Interviewer: The target is an S1 motif domain-containing protein from the leotiomyceta fungi, possibly just one domain of it: MALPGQILGPTSANSLGTGTHIQGTDLCASISGPILSQPSTSKTSKLPTVSIARTTGTLLPEVGTVILGKITRTGPRQANVTILALGSAGEHVCGDAFPALIRQQDIRATEIDKVKVAESFRVGDVVRATVISLGDERSYYLTTARNELGVVMAQSEWGNQMYPISWKEFQDPETGLRELRKVAKPV

The starting design is a helical minibinder: SLVFKELFKLLDKEMKDAGGPSDEEEWEALSEEEKEKISKKILKLAKKNGKKVKKMYKKIAKIFFNQ

Where does it sit?

Designer: Across a surface of strands and loops. Its first helix lies against target Leu68, Val152 and Pro186, its second against Trp167 and Lys168, and its third along Met153, Tyr163 and Ile165. Residues numbered 68 or higher are always the target's, and lower ones the binder's. Every structure and binding outcome here is computed, not measured.

Interviewer: Each trial alters the parent, the best design so far. What comes of p.Asp23Tyr with p.Trp27Met?

Designer: A large predicted loss. In the parent, Trp27 rests against target Ser166 and Trp167, while loop residue Asp23 only grazes the target. The variant has no reliable pose. Losing the broad indole ring may be the cause, but the tyrosine could contribute.

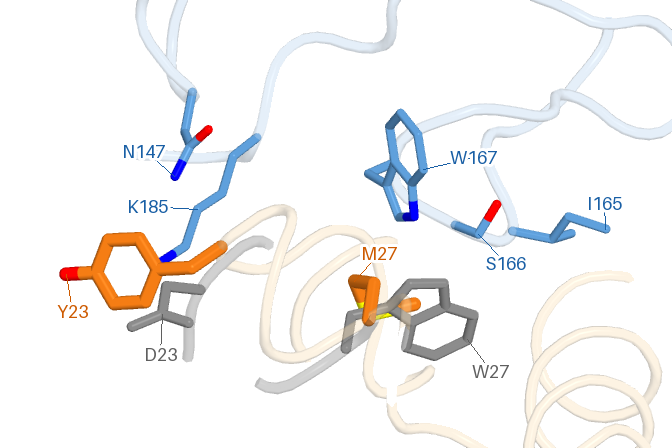
Swaps p.Trp27Met and p.Asp23Tyr near target Asn147, Ser166 and Trp167, with old side chains gray, new ones orange and target residues blue. Dashes in these pictures mark polar contacts in a single prediction; the text goes by what most predictions agree on, which may be fewer bonds.

Interviewer: And p.Phe8Arg with p.Lys40Gly?

Designer: Predicted affinity falls. Phe8 lies against target Arg128, Val152 and Pro186, whereas Lys40 has no lasting contact. The variant cannot be placed confidently, but arginine might be repelled by Arg128, and glycine might loosen the third helix.

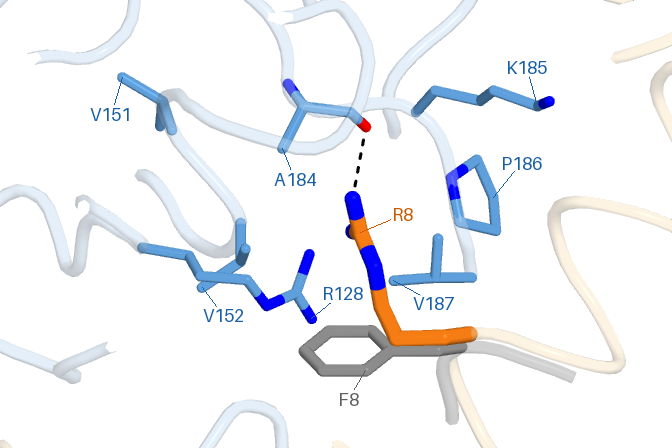
Swap p.Phe8Arg beside target Arg128, Val152 and Pro186.

Interviewer: How about p.Phe8Val with p.Tyr57Leu?

Designer: That is a far poorer predicted binder. The swaps remove the ring at position 8 and the one covering target Met153 and Gln161, and no dependable pose emerges. The smaller replacements may leave too little packing surface.

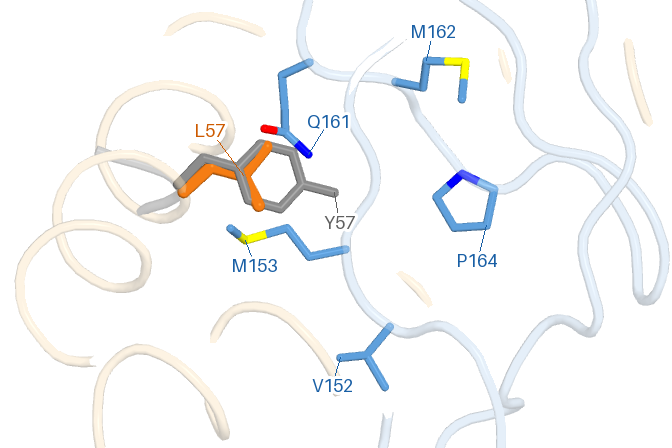
Swap p.Tyr57Leu near target Met153 and Gln161, with the variant laid onto the parent's pose.

Interviewer: What do p.Asp12Pro and p.Gly50Thr do?

Designer: They come out behind in the prediction. Asp12 touches target Pro186, and Gly50 brushes Tyr163; the new pose is uncertain. Proline could disrupt the first helix, or threonine could crowd Tyr163.

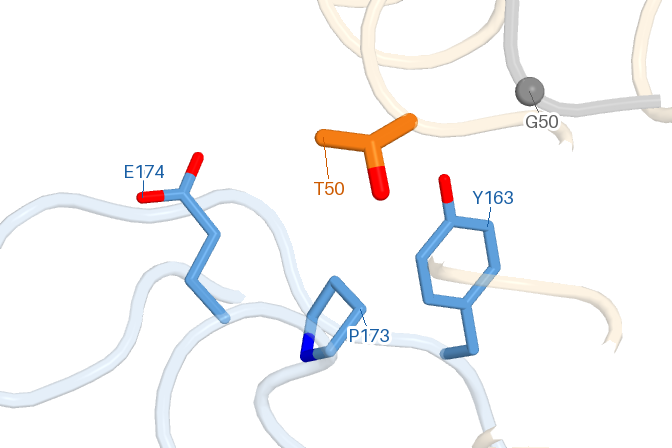
Swap p.Gly50Thr near target Tyr163 and Pro173.

Interviewer: And p.Met15Trp with p.Ala61Lys?

Designer: A large predicted gain, so this becomes the parent. Met15 reaches only target Trp167, but Trp15 spreads from Pro164 through Trp167 and onto Lys185 and Pro186. Lys61 just skims Gln155 and Gln161, where alanine had no stable contact. Target Lys185 also trades a hydrogen bond with Ser22 for a salt bridge with Asp12. A broad ring filling a largely nonpolar patch is the likeliest explanation, though the swaps are not tested separately.

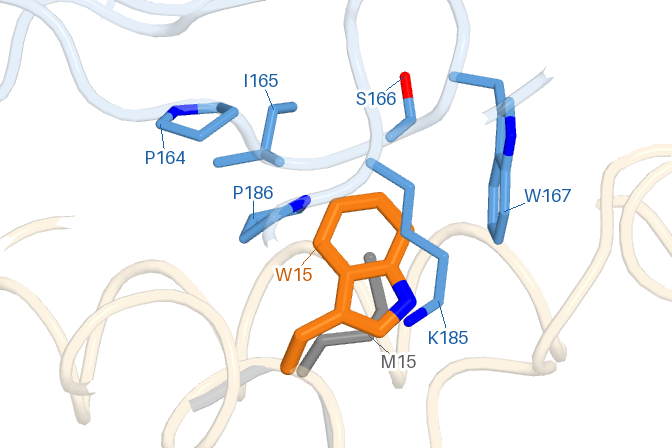
Swap p.Met15Trp among target Pro164, Trp167 and Pro186, with the old binder laid onto the new pose.

Interviewer: What about p.Ser1Gln with p.Leu11Phe?

Designer: Predicted affinity holds level. Gln1 touches target Glu91 in place of serine's backbone hydrogen bonds to Ala89 and Gly90. Phe11 keeps leucine's contact with Pro186 and adds Tyr163 and Pro164. The changes may offset each other, and the parent stays.

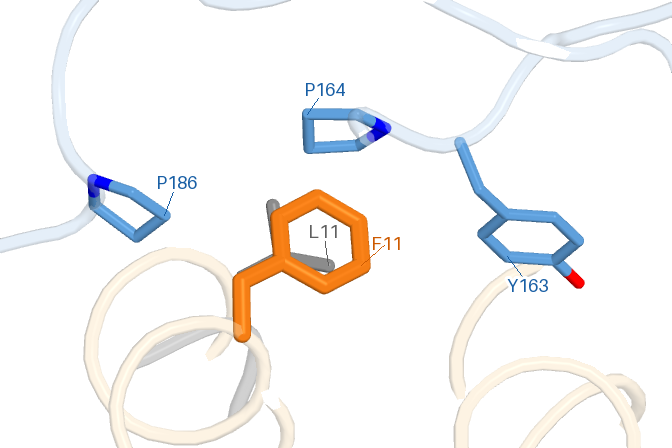
Swap p.Leu11Phe beside target Tyr163, Pro164 and Pro186.

Interviewer: And p.Gly20Met with p.Leu43Phe?

Designer: This is predicted to bind more tightly, and both swaps carry forward. Met20 gives the loop a side chain that lies on target Ser166 and Trp167, where glycine made no consistent contact. Phe43 retains leucine's Ile165 and Gln171 and extends to Tyr163, Asp172 and Pro173. Lys185 returns from Asp12 to Ser22. Either swap could help by covering more nonpolar surface.

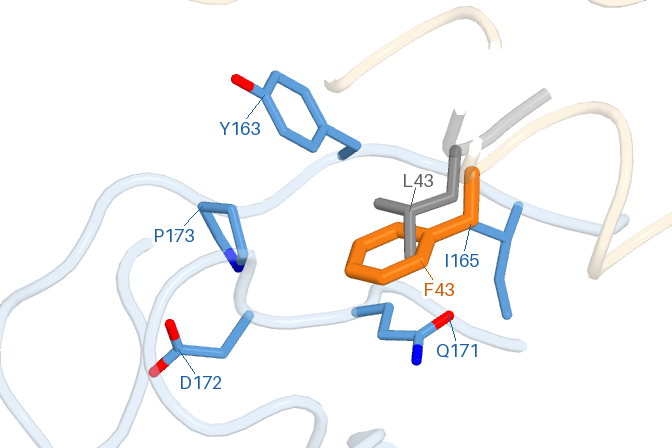
Swap p.Leu43Phe among target Tyr163, Ile165, Gln171 and Pro173.

Interviewer: How does p.Phe8Met with p.Asp23Thr fare?

Designer: About even in the prediction. Met8 leaves target Ala89, Arg128 and Val152 and settles on Pro186 and Val187, while the binder's Phe4 picks up Val152. Thr23 loses aspartate's hydrogen bond to Asn147, but the backbone of Glu24 supplies one. Neighbours seem to compensate.

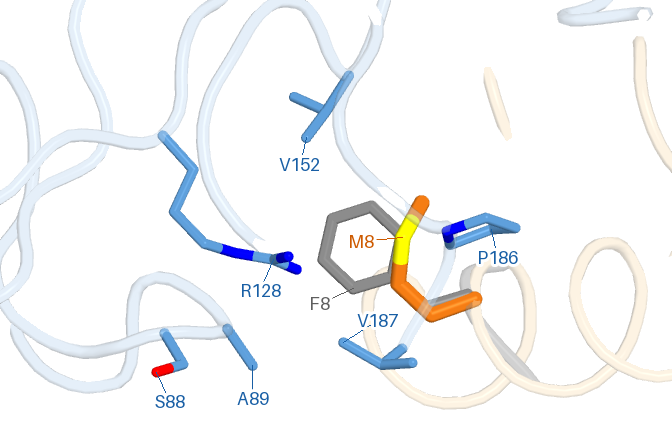
Swap p.Phe8Met near target Arg128, Val152, Pro186 and Val187.

Interviewer: What of p.Lys5Arg with p.Phe43Leu?

Designer: No real change in predicted binding. Arg5 forms a salt bridge with target Glu91, where lysine leaned on Ala89. Leu43 keeps only Gln171 and Pro173. Either the bridge makes up for the ring, or Met20 accounts for much of the earlier gain.

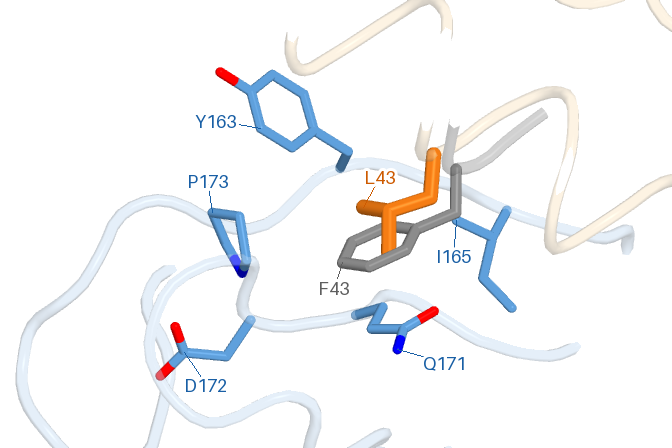
Swap p.Phe43Leu near target Ile165, Gln171 and Pro173.

Interviewer: And p.Phe8Met with p.Ile60Thr?

Designer: The prediction is level again. Met8 shifts toward target Pro186 as before, and Thr60 touches Met153 as isoleucine does. Lys61 now also reaches Met153 and hydrogen bonds to Gln161, perhaps making up for the smaller, more polar threonine.

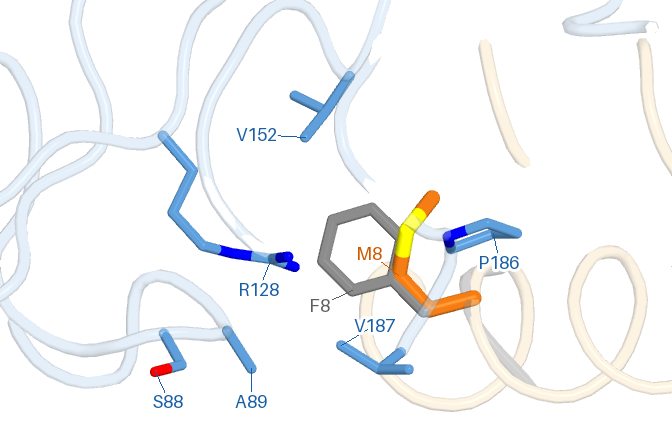
Swap p.Phe8Met beside target Val152, Pro186 and Val187.

Interviewer: What happens with p.Val53Ile and p.Phe65Glu?

Designer: Predicted affinity scarcely moves. Ile53 sits on target Tyr163 like valine. Glu65 gives up the ring's contacts with Lys70, Leu84 and Val126, but the binder's Phe64 and Gln67 move onto Leu84. This end of the helix appears able to rearrange.

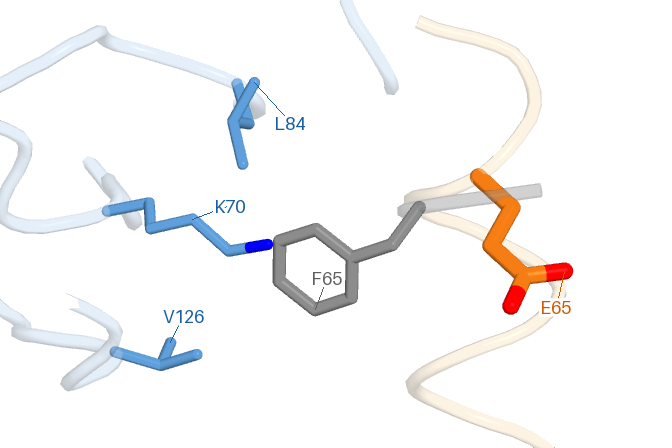
Swap p.Phe65Glu near target Lys70, Leu84 and Val126.

Interviewer: And p.Phe8Met with p.Tyr57Leu?

Designer: It ties with the parent in the prediction. Met8 again lies on target Pro186 and Val187. Leu57 keeps Met153 and Gln161 but loses tyrosine's hydrogen bond to the Met162 backbone. That casts suspicion on the short, branched valine at position 8 in the earlier loss, although today's stronger predicted parent may simply tolerate more.

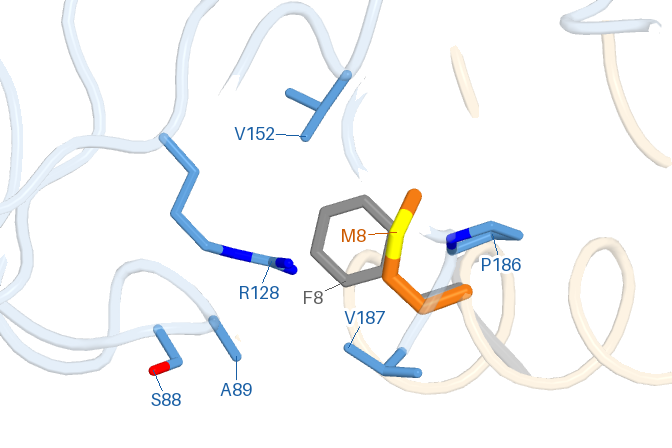
Swap p.Phe8Met among target Ala89, Arg128, Pro186 and Val187.

Interviewer: How about p.Ser39Asn with p.Ala46Tyr?

Designer: It is predicted to bind more weakly. Asn39 preserves serine's packing and hydrogen bond to the backbone of target Ile165. Tyr46 keeps alanine's Tyr163 contact and adds packing and a hydrogen bond at Pro164. However, Phe43 loses Tyr163 and Trp27 loses Lys168. Larger side chains may crowd this stretch, but the contacts do not settle the cause.

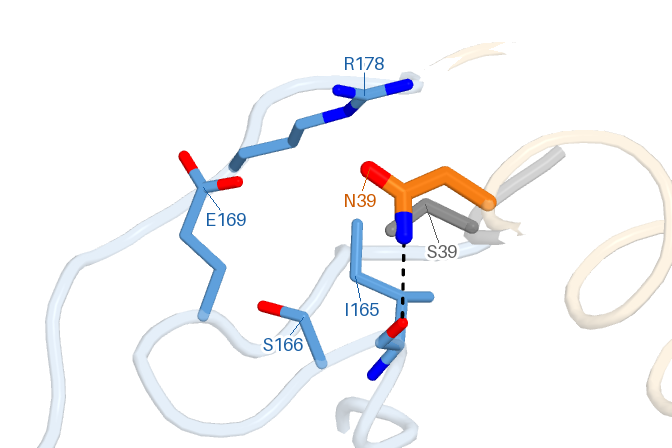
Swap p.Ser39Asn near target Ile165, Ser166 and Arg178.

Interviewer: And p.Glu25Gln with p.Glu28Trp?

Designer: Neither a predicted gain nor a loss. Gln25 hydrogen bonds to target Thr110, which glutamate only brushes. Trp28 lies against Lys168 in place of a salt bridge, so packing on the lysine's chain may serve as well as charge pairing.

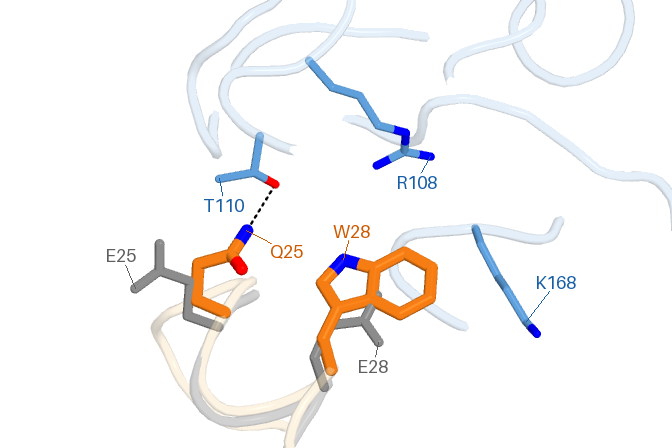
Swaps p.Glu28Trp and p.Glu25Gln near target Thr110 and Lys168.

Interviewer: What about p.Leu11Asn with p.Glu28Asp?

Designer: Predicted binding stays much the same. Asn11 meets target Pro164 and Pro186 as leucine does, and Asp28 keeps the salt bridge to Lys168. Position 11 apparently accepts a polar side chain.

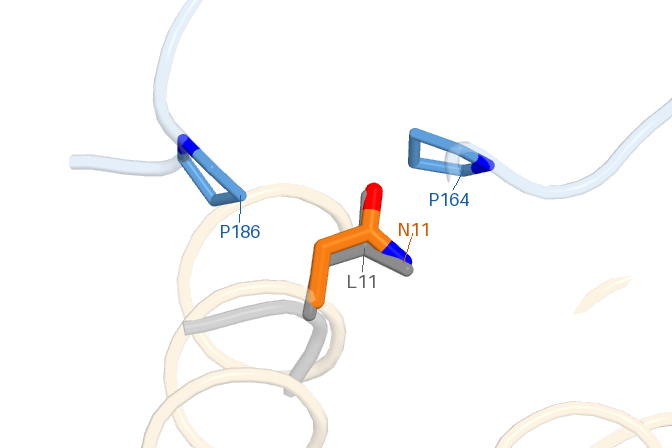
Swap p.Leu11Asn beside target Pro164 and Pro186.

Interviewer: And p.Asp12Thr with p.Glu28Met?

Designer: The pair draws level in the prediction. Thr12 rests on target Pro186 and hydrogen bonds to its backbone, where aspartate hardly makes contact. Met28 replaces the Lys168 salt bridge with packing, again suggesting that the charge is optional.

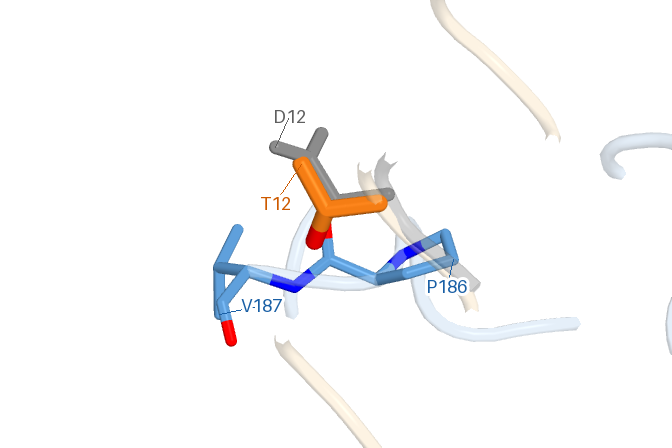
Swap p.Asp12Thr near target Pro186 and Val187.

Interviewer: What comes of p.Glu24Ala with p.Glu25Asp?

Designer: Predicted affinity is essentially unchanged. Ala24 still touches target Trp167 but loses the salt bridge to Arg108, and Asp25 drops the faint contact with Thr110. Competition from water may make that bridge worth little.

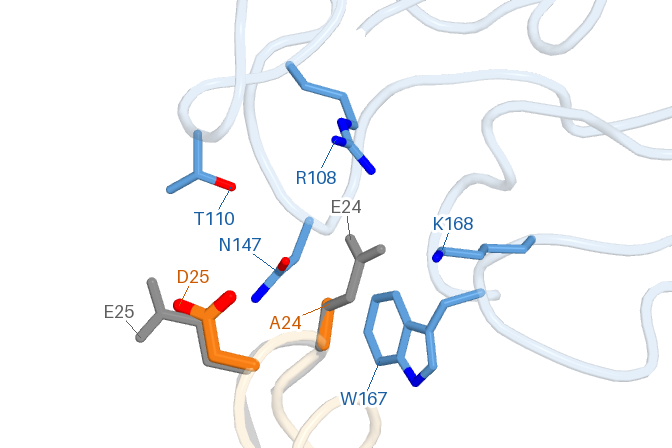
Swaps p.Glu24Ala and p.Glu25Asp near target Arg108, Thr110 and Trp167.

Interviewer: Which design is best overall?

Designer: The one carrying p.Met15Trp, p.Ala61Lys, p.Gly20Met and p.Leu43Phe. It is a far better predicted binder than the start, with a confidently modelled interface: SLVFKELFKLLDKEWKDAGMPSDEEEWEALSEEEKEKISKKIFKLAKKNGKKVKKMYKKIKKIFFNQ

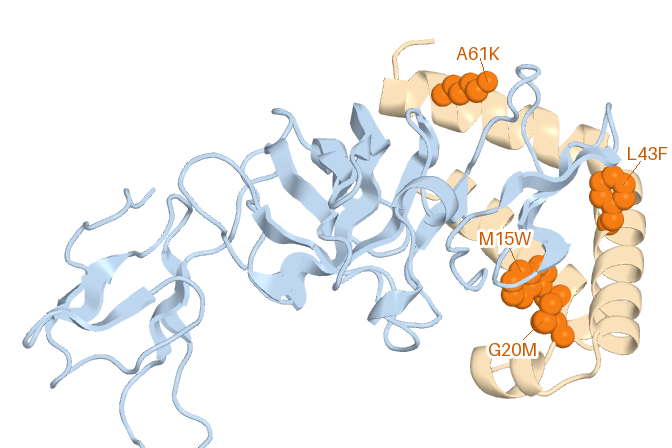
The final complex, with the target pale blue, the binder pale orange and side chains that differ from the start as orange spheres.

Interviewer: So what does this target want from a binder?

Designer: The predictions favor broad nonpolar coverage of the target from Tyr163 to Trp167 and across to Pro186. That means tryptophan at binder positions 15 and 27, methionine at 20, and phenylalanine or perhaps leucine at 43. Position 8 suits phenylalanine or methionine, and 57 takes tyrosine or leucine against target Met153. Positions 39 and 46 seem best kept small, while the salt bridges from 24 and 28 and the ring at 65 look negotiable.

Because the swaps come in pairs, individual blame is uncertain. Still, the predictions argue against arginine or valine at 8, proline or glycine substitutions within the helices, giving up Trp27 alongside a tyrosine at 23, and added bulk at 39, 46 or 50.